# Reshaping an antibody against a bacterial thioredoxin-like protein

The target is a bacterial protein with a thioredoxin-like fold, possibly one domain of a longer chain.

Target sequence: MRHKLEIYVADDCPTCTETVNLANIIVNRYANLDVDLINLNNPDTICPDNVFAVPTFIYNERIIFLGNPSLQELDAYFWETGDP

Starting antibody Fv: VH: EVKLHQSGAELVNPGASVKISCKAPGYTFTTNLIEWVKQRPGHGLEWIGEISLRSGWTNYNEKFKDKATFTADTSSNTAYMQLSSLTSDDSAVYYCAKNNFIYWGQGTTVTVSS VL: DIELTQSPSSMYASLGERVTITCKASQDVRGLLNWFQQKPGKSPKTLIYHANRLNDGVPSRFSGSGSGQDYSLIISSLEFEDMGIYYCLQERRLPLTFGGGTKLELK

Predicted starting complex, target first:
Amino acid sequence: MRHKLEIYVADDCPTCTETVNLANIIVNRYANLDVDLINLNNPDTICPDNVFAVPTFIYNERIIFLGNPSLQELDAYFWETGDP
Amino acid sequence: EVKLHQSGAELVNPGASVKISCKAPGYTFTTNLIEWVKQRPGHGLEWIGEISLRSGWTNYNEKFKDKATFTADTSSNTAYMQLSSLTSDDSAVYYCAKNNFIYWGQGTTVTVSS
Amino acid sequence: DIELTQSPSSMYASLGERVTITCKASQDVRGLLNWFQQKPGKSPKTLIYHANRLNDGVPSRFSGSGSGQDYSLIISSLEFEDMGIYYCLQERRLPLTFGGGTKLELK
């Protein structure tokens, strides 16, 4: 079973271009993550009750970053948890 | 106003087990995690762990890994916590919470007789 | 584990006084910190989530601030109903951990 990373973005989000780039890096860096990039402006999308700003990073249903992390912060998070 | 409903108080013998329920409202929250918290007089609040109402995925605090077992019934929006091999240290109020602890249950008092 | 240290552990304050309660984390929690109020015999009530966002229905005299390892809960003008115990919680890393609490009593 793969761990899930959901990354919430929106159209009126100046930092979300960087978020898309981070998502691509994460996919290539962590083979055991199921990465979903979710745009809240998509009419088929329901915004989770705990997401109040974008970008927001949710790992296995738990928020791990509010705003964009650095690559070093991402690596440190996953090294410390021992997950993917 | 409490939005999560927990099962009632329990008085149990040492060595027994107890199962506490936590029911989320009938309407669907878009978040799925139920958190479990222990409160003893003079010991503050301790996180026991969590379960997803959608996937059943669990995370346990290592301190409680051999004490607590989480289950969930997704059709009824209900999470359960079973506490096993009860001792007096397990006498406490147990809370469930949801939505990054924005919503709390009313608490379930467990008293382990001496 | 991330340890949360609250200060003070207890205090007395007068009606209308500005009250500040602090929570120091042993590691950076990146704003994933909540504040709760608990009155005797009641469930905790969430006041502030994500460091500085006021929960629905919480009076505007409550506010939160801070970043990194250092966070504060502020009551701008104390009211009688604000007596109780205040806790912080970090949601940055498992296991989730609470502060030891701050008991607030009327002078």

The site centers on the target strand from Arg62 to Leu66. Around it lie loop residues Asp49, Asn50, Phe52 and Glu61, and helix residues Glu73 and Glu80.

Antibody residues are marked VH or VL and numbered sequentially along each chain. All structures and binding effects here come from computation, not experiment. Each mutant is built on and compared with the template, the best design so far.

## Mutant 1

Does VH Trp57→Arg cost us anything in binding?

Prediction: No, it gains binding. In CDR-H2, the tryptophan rests against target Met1 and Asn60. Arginine keeps the Asn60 contact and hydrogen-bonds to target His3, suggesting that a flexible donor suits this polar edge. This becomes the template.

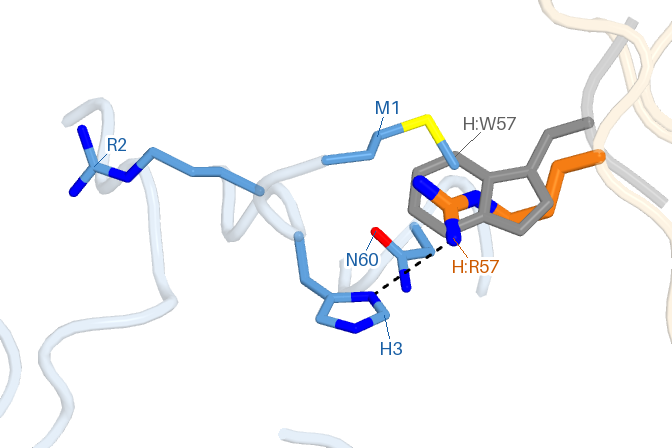
VH Trp57→Arg, old side chain gray and new orange, with target Met1, Arg2, His3 and Asn60 in blue. Only one of the repeated predictions is pictured each time, with dashes for its possible hydrogen bonds; some don't hold up in repeat predictions, and the text doesn't count them.

## Mutant 2

Are VH Phe29→Ser and VH Asn32→Ser likely to make the antibody stickier?

Prediction: No, binding is likely unchanged. In CDR-H1, VH Ser29 gives up only a glancing contact with target Asp49, while VH Ser32 preserves hydrogen bonding to target Glu61 and adds a backbone bond. VH Thr30 loses its backbone bond to Asp49, perhaps offsetting that gain. The template stays.

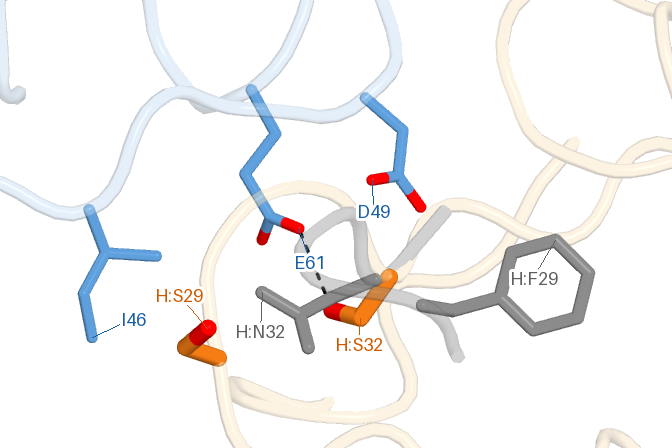
VH Phe29→Ser and Asn32→Ser with target Ile46, Asp49 and Glu61.

## Mutant 3

Would one anticipate weaker binding with VL Leu32→Asn and VL Arg53→Tyr?

Prediction: Yes, weaker binding is anticipated. The CDR-L1 leucine covers target Ile63, Ile64 and Leu66, a greasy patch that polar asparagine only skims. The CDR-L2 tyrosine keeps target Phe52 and adds Leu66, but contacts with target Glu61 and Arg62 slip elsewhere. Losing the leucine is a plausible cause, though it is not tested alone. Neither swap is kept.

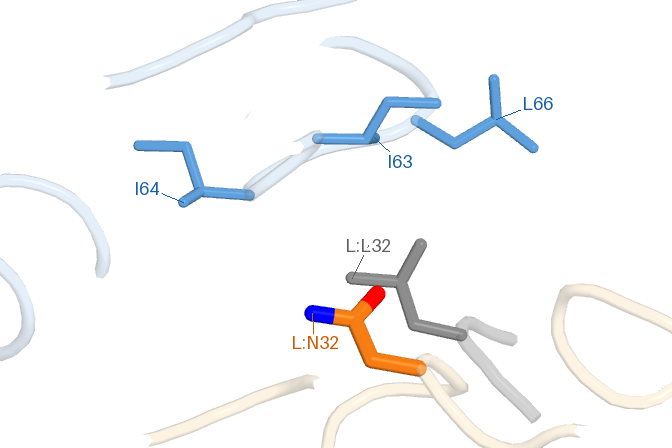
VL Leu32→Asn with target Ile63, Ile64 and Leu66.

## Mutant 4

Do VH Leu33→Ile and VL Arg93→Asn reduce binding?

Prediction: Yes, they reduce it. In CDR-H1, isoleucine still meets target Glu61 but loses leucine's contact with Arg62. In CDR-L3, the short, neutral asparagine cannot replace arginine's salt bridge to target Glu80. Either loss could matter, and the template stands.

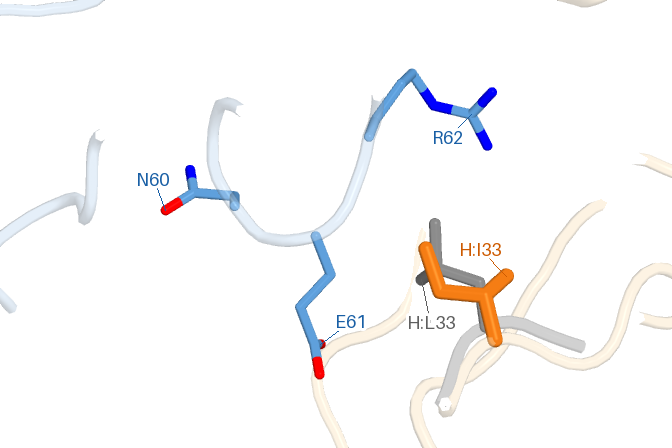
VH Leu33→Ile with target Asn60, Glu61 and Arg62.

## Mutant 5

Does VH Asn99→Thr cost any binding?

Prediction: No, binding improves. The CDR-H3 asparagine lies against target Asp49, whereas threonine meets both Asp49 and Asn50. Its compact, branched shape may fit this loop more snugly. The swap joins the template.

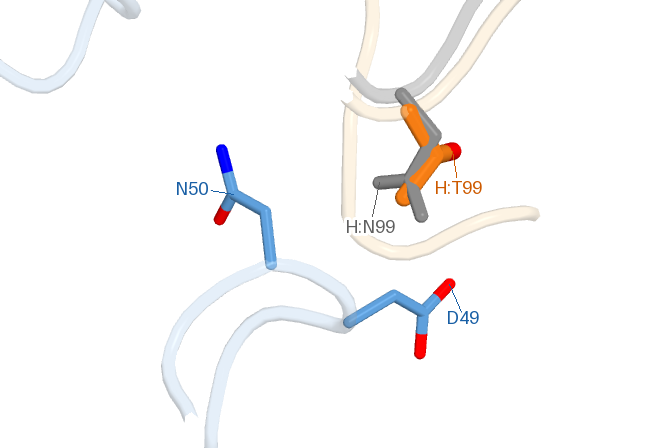
VH Asn99→Thr with target Asp49 and Asn50.

## Mutant 6

Are VL Gly31→Leu and VL Tyr49→Glu likely to make the antibody stickier?

Prediction: Yes, likely stickier. The CDR-L1 leucine only brushes target Leu66, as glycine does. The framework glutamate makes less contact with target Phe52 than tyrosine does. These contacts do not explain the gain. Both swaps carry forward.

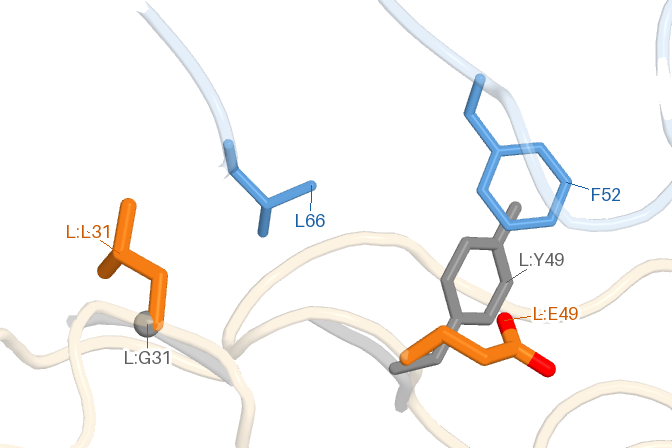
VL Gly31→Leu and Tyr49→Glu with target Phe52 and Leu66.

## Mutant 7

Would one expect VL Arg92→Lys to bind less well than the template?

Prediction: No, comparable binding is expected. The CDR-L3 arginine hydrogen-bonds to the backbone of target Ile64. Lysine keeps the charge but merely grazes Ile64 and Phe65, so that bond seems dispensable. The template keeps arginine.

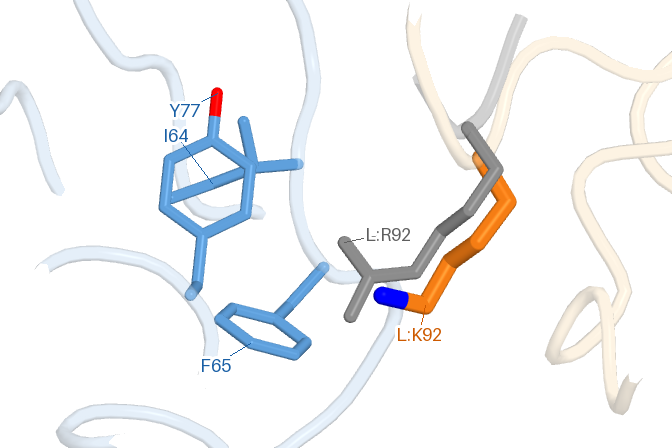
VL Arg92→Lys with target Ile64, Phe65 and Tyr77.

## Mutant 8

Does VH Ser55→Lys reduce binding?

Prediction: No, binding holds. The CDR-H2 serine scarcely reaches target Glu61. Lysine brushes Glu61 and target Lys4 without forming a salt bridge, so its charge apparently adds little. Serine stays.

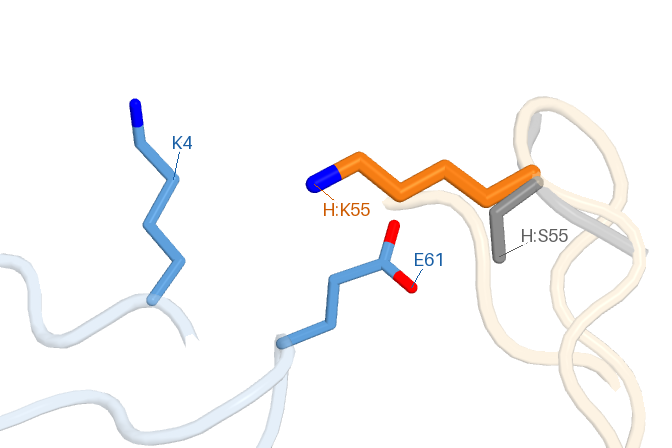
VH Ser55→Lys with target Lys4 and Glu61.

## Mutant 9

Do VH Thr30→Lys and VL Leu94→Phe cost any binding?

Prediction: No cost; binding holds. In CDR-H1, lysine extends packing from target Pro48 and Asp49 to Ile46, and bonds to Asp49 through its backbone instead of a hydroxyl. In CDR-L3, phenylalanine leans on target Arg62 just as leucine does. These look like even trades, and neither is adopted.

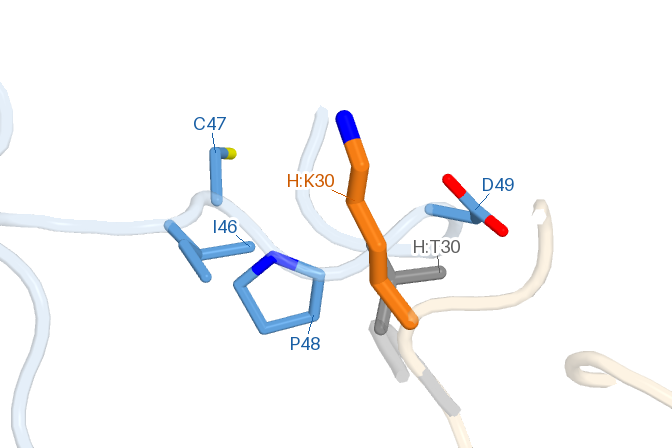
VH Thr30→Lys with target Ile46, Cys47, Pro48 and Asp49.

## Mutant 10

Is VH Asn32→Arg likely to make the antibody stickier?

Prediction: No, binding is likely unchanged. In this template the asparagine only skims target Glu61. Arginine bonds to it through the backbone, with no salt bridge, while VH Thr30 loses a hydrogen bond to target Asp49. As with serine earlier, side-chain identity seems to matter little here. Asparagine remains.

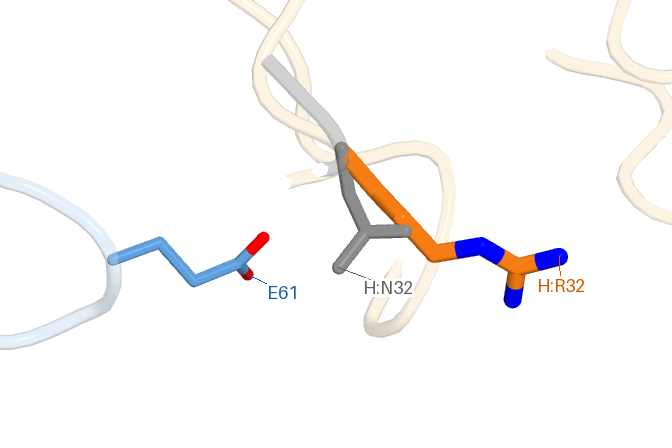
VH Asn32→Arg with target Glu61.

## Mutant 11

Would one anticipate weaker binding from VH Ser55→Thr?

Prediction: No, similar binding is anticipated. Like serine, threonine makes only glancing contact with target Glu61, although VH Asn32 now rests against that glutamate. Together with the lysine result, this suggests a tolerant, peripheral position. The template is unchanged.

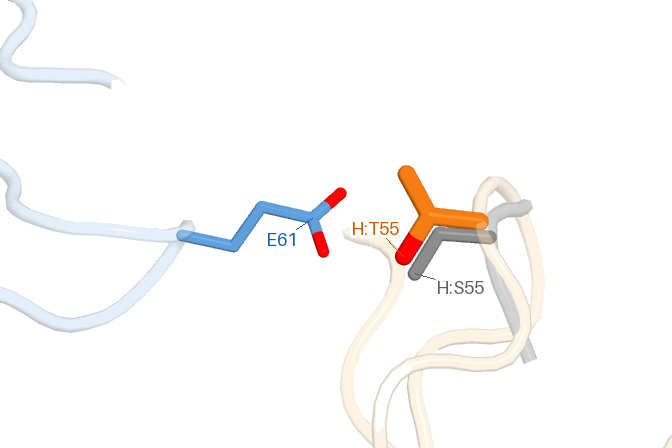
VH Ser55→Thr with target Glu61.

## Mutant 12

Do VH Arg57→Tyr and VL Leu96→Tyr reduce binding?

Prediction: Yes, they reduce it. VH Tyr57 settles on target Met1, replacing arginine's light contacts with Met1, Arg2, His3 and Asn60. In CDR-L3, VL Tyr96 loses leucine's close contact with target Arg62, and the salt bridges from VH Glu35 and VL Glu91 to Arg62 disappear. The ring may disturb that charged pocket, though the swaps are not separated. Both are dropped.

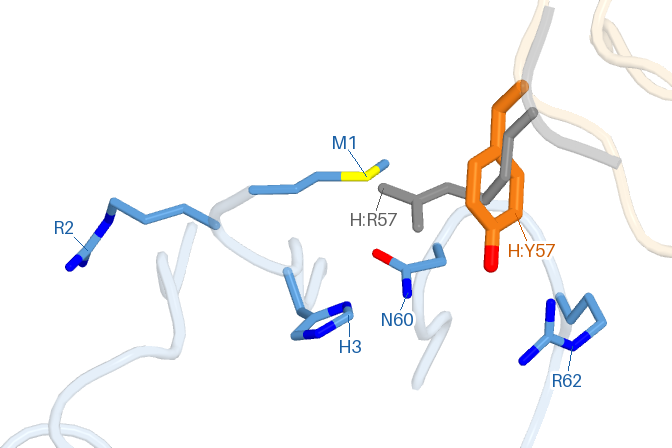
VH Arg57→Tyr with target Met1, Arg2, His3, Asn60 and Arg62.

## Mutant 13

Do VH Glu50→Asp and VH Asn100→Ser cost any binding?

Prediction: No, they gain binding. The CDR-H2 aspartate keeps the salt bridge to target Arg62, and the CDR-H3 serine keeps the hydrogen bond to target Asn50. Elsewhere, VH Thr30 reaches target Ile46, VH Asn32 meets target Glu61, and VH Arg57 bonds to the backbone of target Arg2. Shorter side chains may let the loops seat better. The pair enters the template.

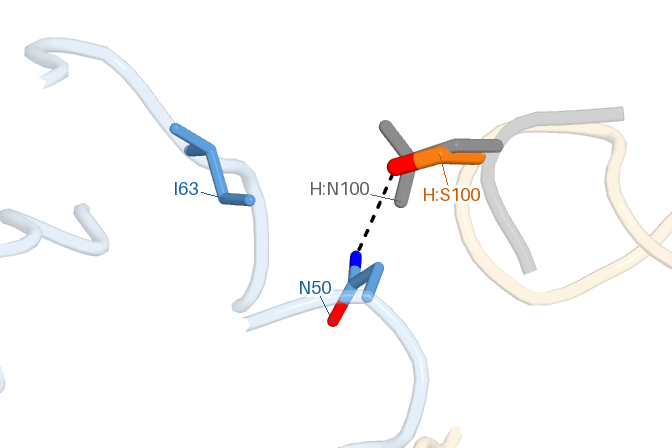
VH Asn100→Ser with target Asn50 and Ile63.

## Mutant 14

Are VH Thr30→Ser and VL Leu96→Val likely to make the antibody stickier?

Prediction: No, likely no different. Serine retains target Pro48 and a bond to the Asp49 backbone, but sheds threonine's other contacts with Ile46 and Asp49. Valine, like leucine in this template, hardly meets target Arg62. New contacts from VL Leu32 to target Ile63 and from VL Arg92 to the target Ile64 backbone may compensate. The template stays.

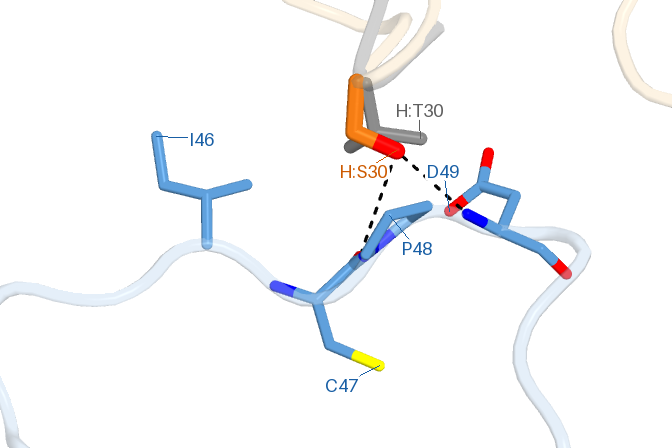
VH Thr30→Ser with target Ile46, Cys47, Pro48 and Asp49.

## Mutant 15

Would one anticipate weaker binding with VH Thr99→His and VL Leu96→Trp?

Prediction: Yes, much weaker binding is anticipated. Histidine keeps target Asp49 but loses Asn50, while tryptophan presses more closely on target Arg62. VH Thr30 also loosens its hold on Asp49, and VH Asn32 on target Glu61. Either ring might crowd the interface and shift CDR-H1. Neither is kept.

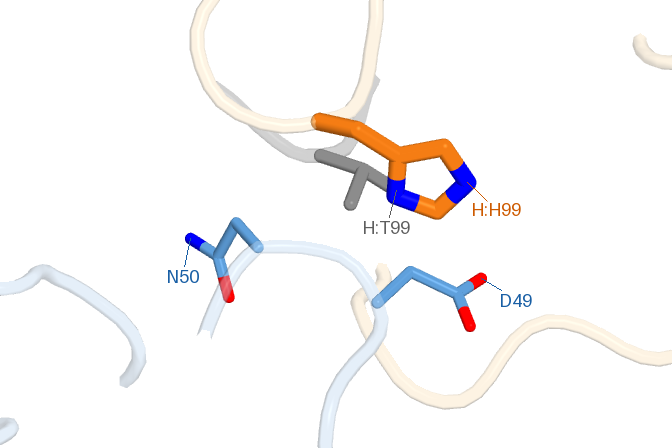
VH Thr99→His with target Asp49 and Asn50.

## Mutant 16

Do VH Ser52→Thr and VL Leu94→Trp reduce binding?

Prediction: Yes, they reduce it. In CDR-H2, threonine loses serine's hydrogen bond to target Glu61. Tryptophan keeps target Arg62 and reaches Thr81. New hydrogen bonds to target Glu61 and His3 form elsewhere, but VH Thr30 loses its bonds to target Asp49 and its contact with Pro48. The added bulk may reposition the antibody. The template stands.

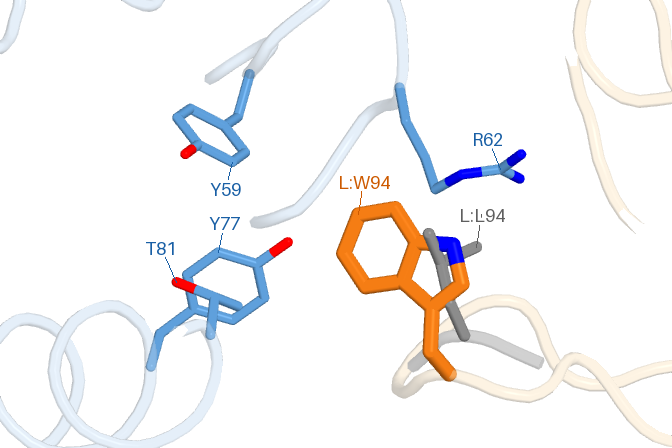
VL Leu94→Trp with target Tyr59, Arg62, Tyr77 and Thr81.

## The resulting design

The best design is mutant 13, predicted to bind far better than the start, with a confidently modelled interface. It carries VH Glu50→Asp, Trp57→Arg, Asn99→Thr and Asn100→Ser, plus VL Gly31→Leu and Tyr49→Glu.

Final sequences: VH: EVKLHQSGAELVNPGASVKISCKAPGYTFTTNLIEWVKQRPGHGLEWIGDISLRSGRTNYNEKFKDKATFTADTSSNTAYMQLSSLTSDDSAVYYCAKTSFIYWGQGTTVTVSS VL: DIELTQSPSSMYASLGERVTITCKASQDVRLLLNWFQQKPGKSPKTLIEHANRLNDGVPSRFSGSGSGQDYSLIISSLEFEDMGIYYCLQERRLPLTFGGGTKLELK

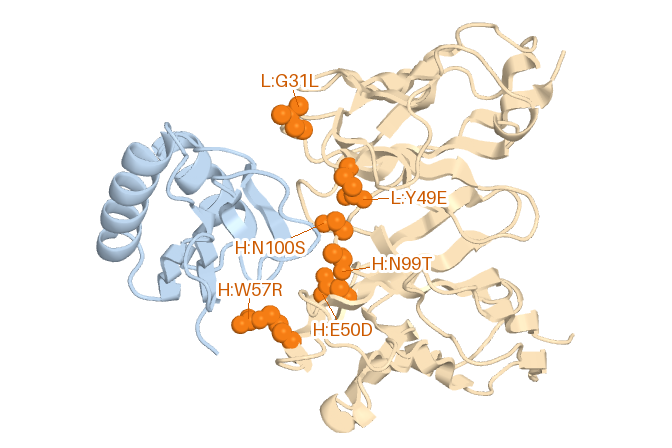
The final complex, target pale blue and antibody pale orange, with side chains that differ from the start as orange spheres.

## What this target wants

The predictions favor acids around target Arg62, supplied by VH Glu35, VH Asp50 and VL Glu91, with VH Leu33 and VL Leu94 packed alongside. Target acids pair with arginines: Glu61 with VH Arg54, Glu73 with VL Arg30, and Glu80 with VL Arg93. VH Ser52 adds a hydrogen bond to Glu61.

The target's Asp49–Asn50 loop appears to suit small hydroxyl side chains at VH 99 and 100, supported by VH Thr30. Its Ile64–Leu66 patch seems to want a hydrophobe such as VL Leu32, and its N-terminal edge favors arginine over tryptophan at VH 57. VH 30, 32 and 55 and VL 92 tolerate the alternatives tried.

The predictions caution against aromatic rings at VL 96, asparagine at VL 32 or 93, and extra bulk at VH 52 or 99. Tryptophan at VL 94 is also suspect, though phenylalanine is tolerated. These warnings all come from paired swaps, so individual blame remains uncertain.